Substitutions in an antibody Fv directed at a Deinococcus DUF2171 domain-containing protein

The starting design is an antibody Fv modelled against a DUF2171 domain-containing protein from Deinococcus. All structures and binding changes here are computed, not measured in the lab.

Target sequence: MTSPNTPNAGDPVPTDPRIQPGMAIICSDGTVYGLADGTEREYLRTAPTVDNRRHFIPLSEVARVEDAVYLRLDHRQLLEIL

Starting design: VH: QVQLTESGPGLVAPSQSLSITCTVSGFSLTTALIHWVRQPPGKGLEWLVVIDGDDKKWYNSALKSRLSISKDNSKSQVFLKMNSLQTDDTAMYYCARLLSYHYWGQGTTLTVSS VL: DIELTQSPATLSVTPGDSVSLSCRASQSISSLLHWYQQKSHESPRLLIKYANTLESGIPSRFSGSGSGTDFTLSINSVETEDFGMYFCQQVGKLRFTFGGGTKLEIK

Predicted starting complex, target first:
């Protein structure tokens, strides 16, 4: 039903509410990078669940939001900007 | 209220084609990824194909030459076609959401037999 | 494509036993693995997502662990309703794949 989480009280106000915590982040080549943790300012914020680090991906790199957050970048390109 | 419902021919002769439909409700196909998965009787799950909201498609590599997928967003329907059926294509066929959201249809049985 | 190998193929246990089911990926998928239960004549039921996150409504006797290539589903004190098939699924890269399954059956 509601796999993505709702924001907690005290969290920054989301820039793009379509992007929910727990949503998969998928690169243009089909690689799933990790999970979204929301948005903040002009960034997609990643959850540390996959690599124990939180990253901030420019929202300009988000191509669309569907069941997943699709990035314009393939996996190699994404790693170059992190 | 999210539902996925598969419908298909039930019984098909070898060498013919499968056409099955996934009818969805409670969400829009323009923002969802719809997967097809099959399961032969008494056997495991085999992922077949996915179509996303923008009609981008990803196929099981071993079956790609026989599979096609399409959808009609206005009818809330996704269509799976498989050509050149053989008896080992006999299976339960499911449509599902498997990324970020997790919903399965009840499945529809295809039997390939003379 | 990423292959998933589940072992054992069949696991025979008595209710009350604690068990572990293994899933091994052919290459690293970080923690991007789901576990499903399937009982006869039913659609698969999601148990664990992303290696170790229990799905809402799933009993706490189920847990998942592992990352990279080696993953484990644990059932603490198996109940009679737990018998059936268990599948792992990698969600690290399209095209997704499933393991061959482990049948959990009464001894």

Numbering is sequential along each chain. Binder residues are marked HC (heavy chain) or LC (light chain), and unmarked residues belong to the target.

The HC loops sit over Arg64, Glu66, Asp67 and Tyr70 and extend to Ala24 and Ile26. LC CDR3 pairs its backbone with the Gly30–Val32 loop. Each step modifies the template, the best design so far.

Step 1. HC takes arginine in place of Ala32, which grazes Asp67, and threonine in place of Gly53, whose backbone hydrogen-bonds to Glu66. Against the template, predicted binding gives a large advantage to the template. The variant finds no reliable placement, possibly because one or both sites lack room for a larger side chain.

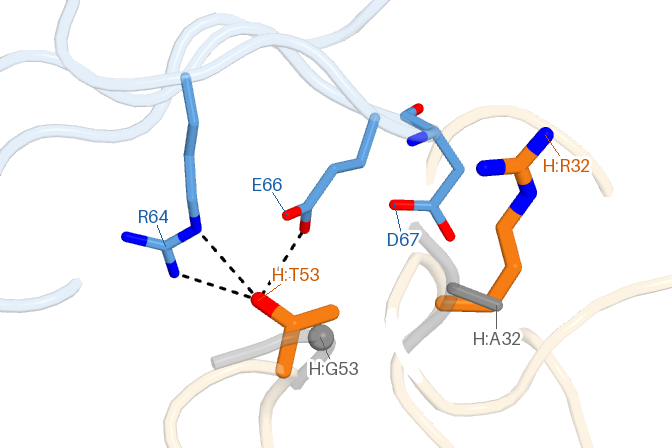
HC Thr53 and HC Arg32 near Arg64, Glu66 and Asp67, with old side chains gray, new ones orange and target residues blue. The close-ups each come from a single predicted structure, whose polar contacts are dashed; the description keeps to bonds found in a majority of the models.

Step 2. HC takes methionine in place of Leu33, glutamate in place of Asp52 and arginine in place of Lys56. HC Leu33 contacts Asp67 and Tyr70, HC Asp52 salt-bridges Arg64 and hydrogen-bonds to Tyr70 but lies near Glu66, and HC Lys56 bonds to the Ser28 backbone. Predicted binding is better than the template's, and all three substitutions are carried forward. HC Met33 keeps Asp67 but leaves Tyr70, and HC Arg56 keeps Ser28 while approaching the like-charged Arg64. HC Glu52 loses the Tyr70 hydrogen bond but retains the salt bridge and avoids Glu66, so reduced repulsion may contribute.

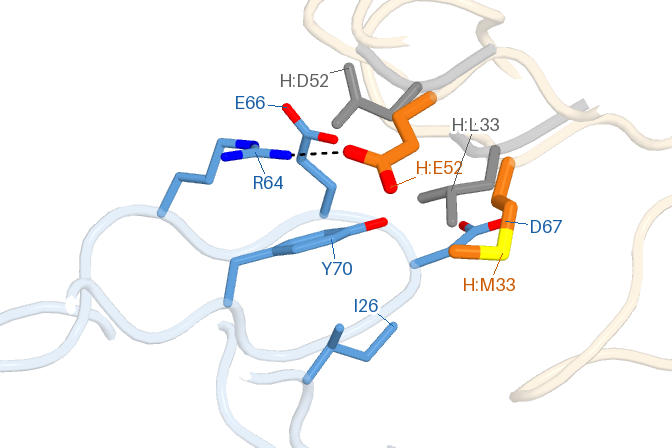
HC Glu52 and HC Met33 near Arg64, Glu66, Asp67 and Tyr70.

Step 3. The variant has glutamine in place of HC Glu52, lysine in place of HC Arg97 and aspartate in place of LC Leu94. The old residues respectively salt-bridge Arg64, salt-bridge Asp67 and lie against Gly30. The model indicates greatly impaired binding, with no dependable pose. Glutamine cannot form a salt bridge, lysine has less reach, and aspartate adds charge at a nonpolar contact; any could be responsible.

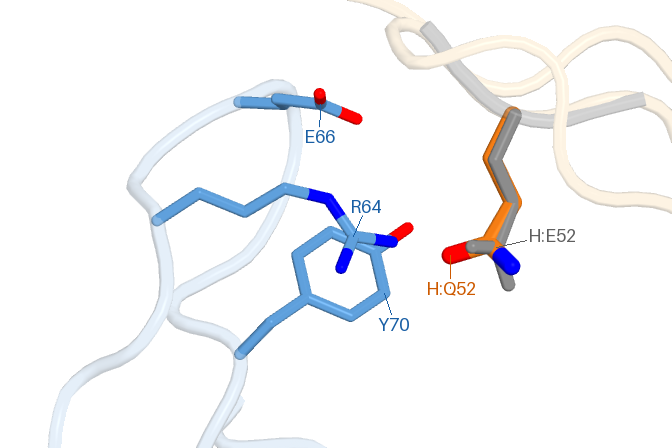
HC Gln52, superposed on the template's pose, near Arg64, Glu66 and Tyr70.

Step 4. The substitutions are asparagine in place of HC Thr30, at the edge of Glu66, and tyrosine in place of LC Gly92, backbone-paired with Val32. The interface is predicted to become stronger, and both join the template. HC Asn30 stays peripheral, while LC Tyr92 keeps the pairing and covers Thr31, a plausible source of the gain. LC Leu32 also reaches Val50, and LC Phe96 leaves Val32.

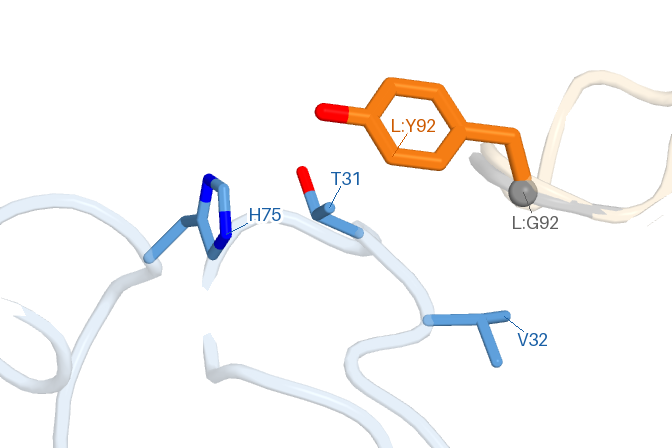
LC Tyr92 near Thr31, Val32 and His75.

Step 5. HC takes arginine in place of Gly53, beside Glu66, and phenylalanine in place of Leu99, which rests on Ala24 and Ile26. The predicted comparison strongly favors the template. No trustworthy complex emerges. This second loss involving HC Gly53 suggests a tight turn, although the ring at HC 99 could also cause crowding.

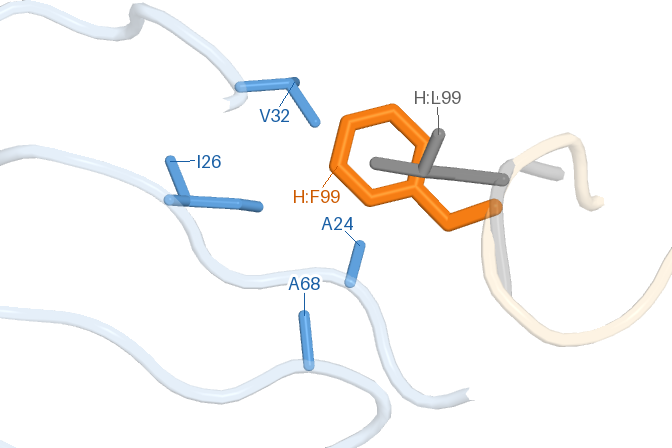
HC Phe99 near Ala24, Ile26, Val32 and Ala68.

Step 6. The variant has phenylalanine in place of HC His102 and serine in place of LC Asn52, neither a consistent target contact. Predicted binding is on par with the template's, and neither is retained. Both new residues remain off the interface, while HC Leu99 trades Ile26 for Val32.

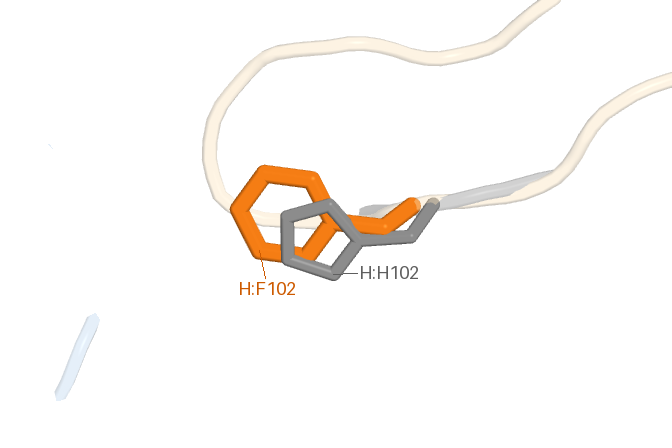
HC Phe102, with no target residue close enough to draw.

Step 7. The substitutions are lysine in place of HC Met33, which contacts Asp67, alanine in place of HC Trp58, which covers Asp29 and Gly30, and isoleucine in place of LC Val91, which brushes Val32. The model reports severely impaired binding and cannot place the variant with confidence. Removing the broad tryptophan ring or burying a lysine charge could each explain this.

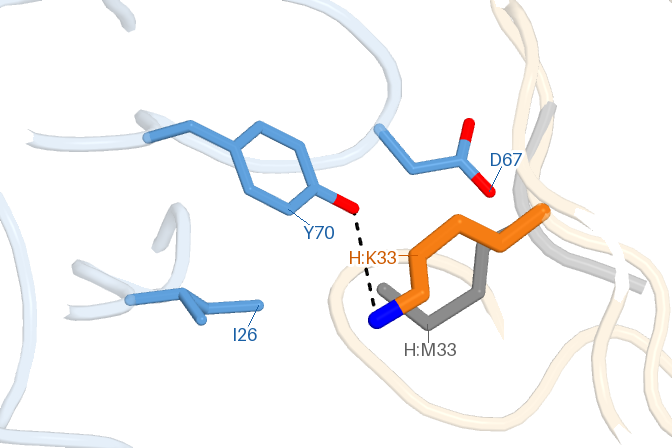
HC Lys33 near Ile26, Asp67 and Tyr70.

Step 8. Three starting residues return: leucine in place of HC Met33, aspartate in place of HC Glu52 and glycine in place of LC Tyr92. The outgoing residues contact Asp67, Arg64 and Thr31, respectively, among others. The interface is expected to become much weaker. HC Leu33 regains Tyr70, but HC Asp52 again approaches Glu66 and LC Gly92 leaves Thr31 uncovered. The reverted group appears to matter, since HC Asn30 and HC Arg56 do not sustain the gains without it.

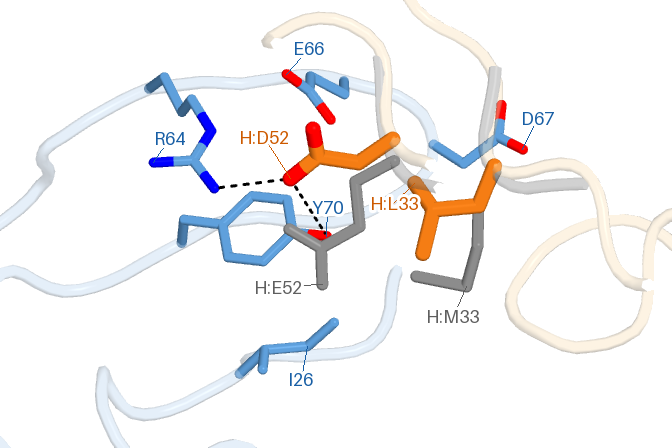
HC Leu33 and HC Asp52 near Arg64, Glu66, Asp67 and Tyr70.

Step 9. The variant has lysine in place of HC Tyr101, which lies against Asp67, and tryptophan in place of LC Lys93, which skims Gly30 and Thr31. In predicted binding, the advantage goes to the template. HC Lys101 makes no salt bridge, LC Trp93 only grazes Asp29 through Val32, and HC Met33 loses its packing against Asp67. The large ring apparently finds no surface to settle on.

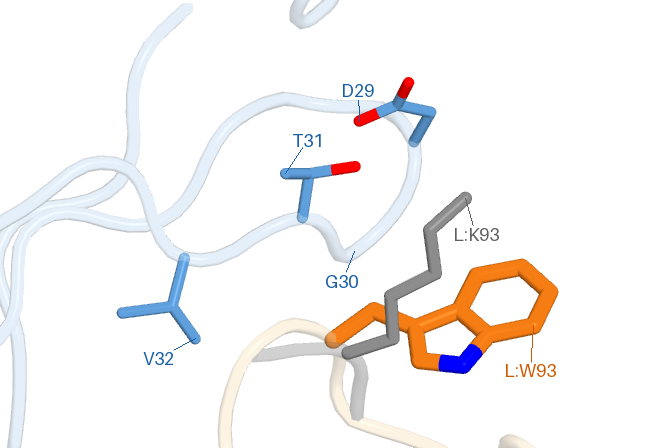
LC Trp93 near Asp29, Gly30, Thr31 and Val32.

Step 10. The substitutions are valine in place of HC Thr31, which contacts Glu66 and backbone-pairs with Asp67, and serine in place of LC Leu32, which touches Val32 and Val50. Modelled binding is worse than the template's. HC Val31 preserves its contacts, whereas LC Ser32 scarcely reaches Val32. Lost hydrophobic contact is the likelier cause.

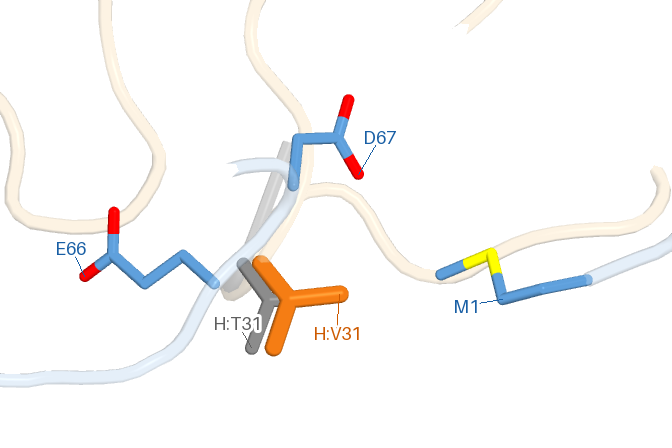
HC Val31 near Met1, Glu66 and Asp67.

Step 11. LC takes arginine in place of both Tyr50, which rests on Leu35, and Lys93, near Gly30 and Thr31. The model indicates essentially unaltered binding, and the template stands. LC Arg50 still meets Leu35 and LC Arg93 hydrogen-bonds to Thr31, but LC Leu32 loses Val50; these changes may offset each other.

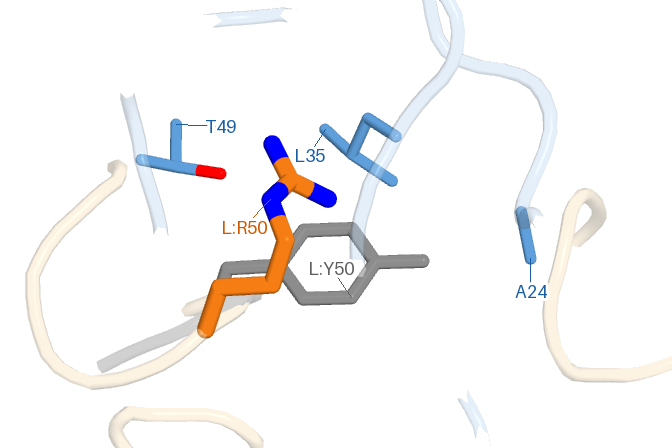
LC Arg50 near Ala24, Leu35 and Thr49.

Step 12. The variant has phenylalanine in place of HC His102 and methionine in place of LC Phe96, neither in steady contact with the target. The interface is predicted to become stronger, and both are carried forward. Neither new residue engages the target steadily. LC Lys93 gains a hydrogen bond to Thr31, while packing against Asp67 and Val50 diminishes, so contacts do not clearly explain the result. The tie in step 6 points toward an indirect effect of LC Met96 without isolating it.

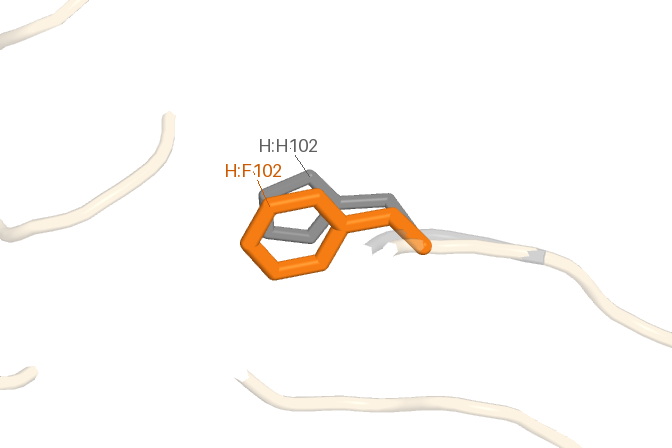
HC Phe102, with no target residue in drawing range.

Step 13. LC takes leucine in place of Tyr50, on Leu35, and phenylalanine in place of Val91, at the margin of Val32. The computed comparison favors the template. LC Leu50 adds contact with Thr49 and LC Phe91 presses against Val32, so the contacts do not account for the loss.

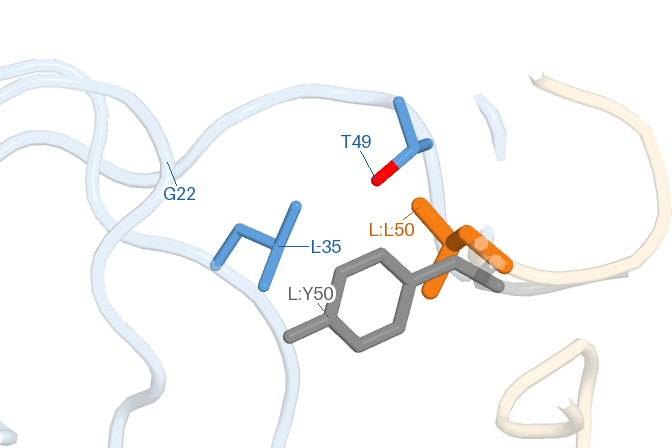
LC Leu50 near Gly22, Leu35 and Thr49.

Step 14. The substitutions are lysine in place of HC Tyr101, against Asp67, and phenylalanine in place of LC Tyr92, against Thr31 and Val32. Predicted binding roughly matches that of the template, which is kept. HC Lys101 again only grazes Asp67. LC Phe92 preserves the tyrosine's contacts and adds His75, suggesting that the hydroxyl is dispensable. The tie also shifts suspicion for step 9 toward LC Trp93.

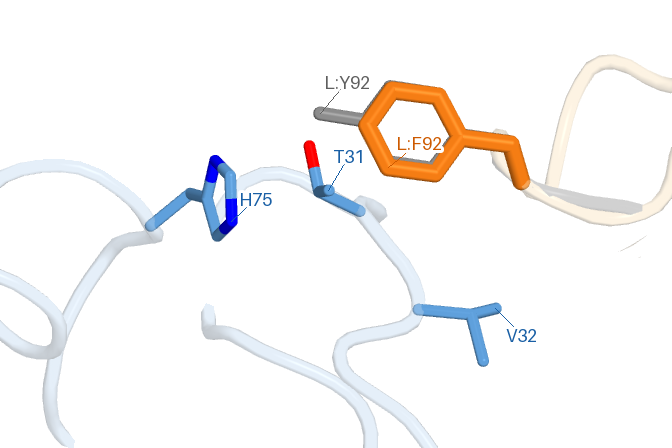
LC Phe92 near Thr31, Val32 and His75.

Step 15. The variant has proline in place of HC Arg97, threonine in place of HC Ser100 and isoleucine in place of LC Leu32. The old residues respectively salt-bridge Asp67, hydrogen-bond to the Ala24 and Asp67 backbones, and touch Val32. The model reports greatly impaired binding, without a reliable pose. Proline removes the charge and may distort HC CDR3, though the two β-branched residues could also fit poorly.

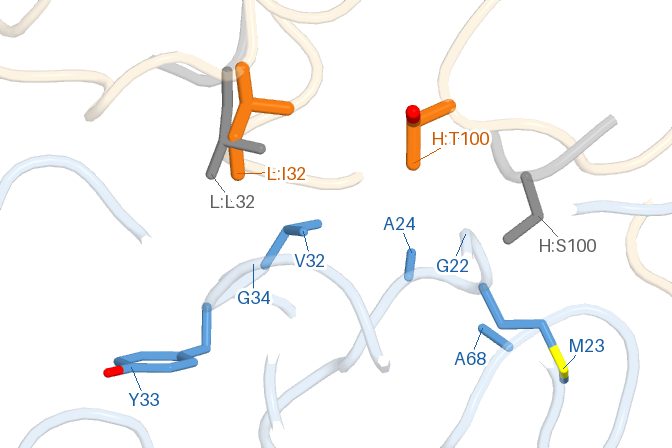
HC Thr100 and LC Ile32, superposed on the template's pose, near Ala24, Val32, Tyr33 and Ala68.

Step 16. HC takes phenylalanine in place of Arg97 and aspartate in place of Tyr101, both partners of Asp67, and methionine in place of Leu99, on Ala24 and Ile26. The interface is expected to become far weaker. HC Phe97 and HC Asp101 disengage, HC Met99 keeps only Ala24, and HC Ser100 loses its bond to Ala24. Replacing positive with negative charge around Asp67 probably contributes.

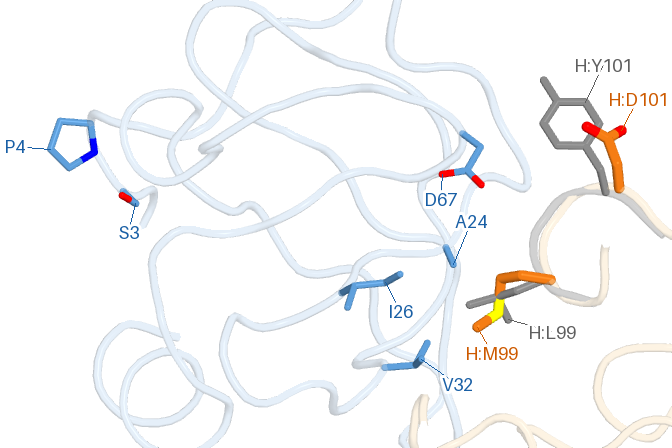
HC Met99 and HC Asp101 near Ala24, Ile26, Val32 and Asp67.

Step 17. The substitutions are threonine in place of HC Arg56, bonded to Ser28, and tyrosine in place of both HC Leu99, on Ala24 and Ile26, and LC Leu32, on Val32. Predicted binding heavily favors the template. Both tyrosines add contacts, with LC Tyr32 bonding to the Tyr33 backbone. However, HC Thr56 loses Ser28 and HC Glu52 approaches Glu66, which may outweigh those additions.

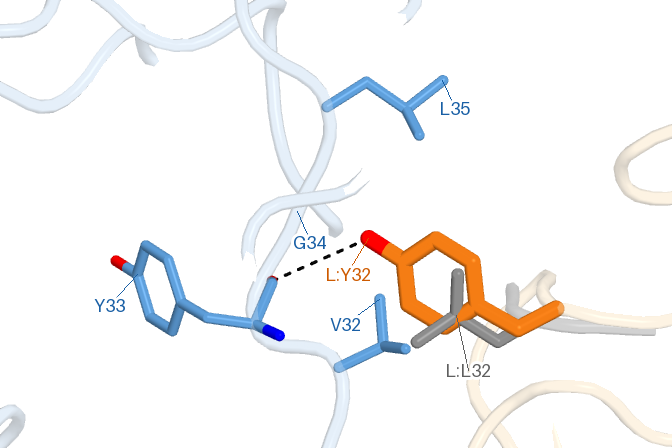
LC Tyr32 near Val32, Tyr33, Gly34 and Leu35.

Step 18. The variant has phenylalanine in place of HC Tyr101, against Asp67, and methionine in place of LC Leu32, against Val32. Modelled binding is on par with the template's, and neither is adopted. HC Phe101 keeps Asp67 and LC Met32 moves to Gly34, suggesting that both sites accept these similar side chains.

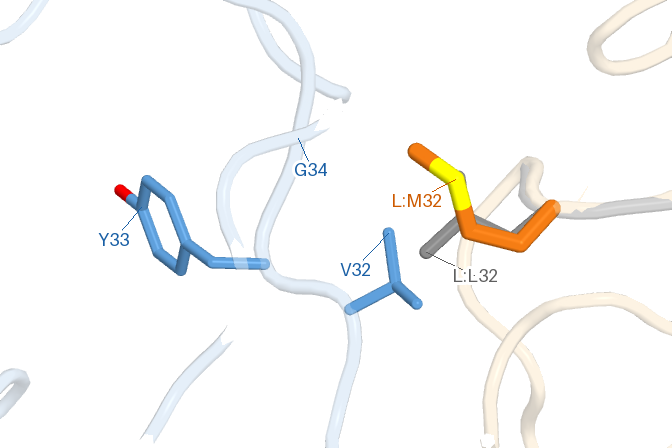
LC Met32 near Val32, Tyr33 and Gly34.

The best design is the step 12 variant, which has a confidently modelled interface and is predicted to bind far better than the start. It carries HC Asn30, Met33, Glu52, Arg56 and Phe102, together with LC Tyr92 and Met96.

Final design: VH: QVQLTESGPGLVAPSQSLSITCTVSGFSLNTAMIHWVRQPPGKGLEWLVVIEGDDRKWYNSALKSRLSISKDNSKSQVFLKMNSLQTDDTAMYYCARLLSYFYWGQGTTLTVSS VL: DIELTQSPATLSVTPGDSVSLSCRASQSISSLLHWYQQKSHESPRLLIKYANTLESGIPSRFSGSGSGTDFTLSINSVETEDFGMYFCQQVYKLRMTFGGGTKLEIK

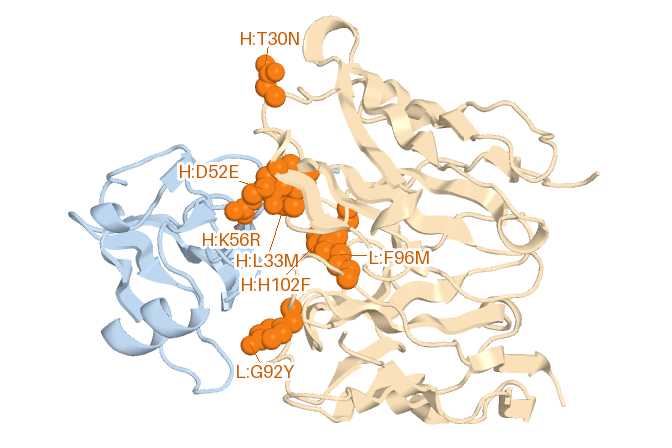
The whole final complex, target pale blue and binder pale orange, with side chains that differ from the start as orange spheres.

Because substitutions came in groups, individual preferences remain inferences. The predictions favor complementary charge on the Arg64–Asp67 segment: HC Glu52 and HC Asp54 for Arg64, and HC Arg97 for Asp67. They favor small residues at HC Gly53 and HC Ser100, and HC Thr31 and HC Met33 supplying backbone bonds to Asp67. Around the Ser28–Val32 loop, they favor a long hydrogen-bond donor at HC 56, tryptophan at HC 58, an aromatic ring at LC 92, a basic residue at LC 93 and leucine at LC 94. Leucine suits HC 99, and leucine or methionine suits LC 32. The predictions argue against enlarging HC Gly53, replacing HC Arg97, adding rings at HC 99 or LC 93, and moving further negative charge toward Glu66 or Asp67.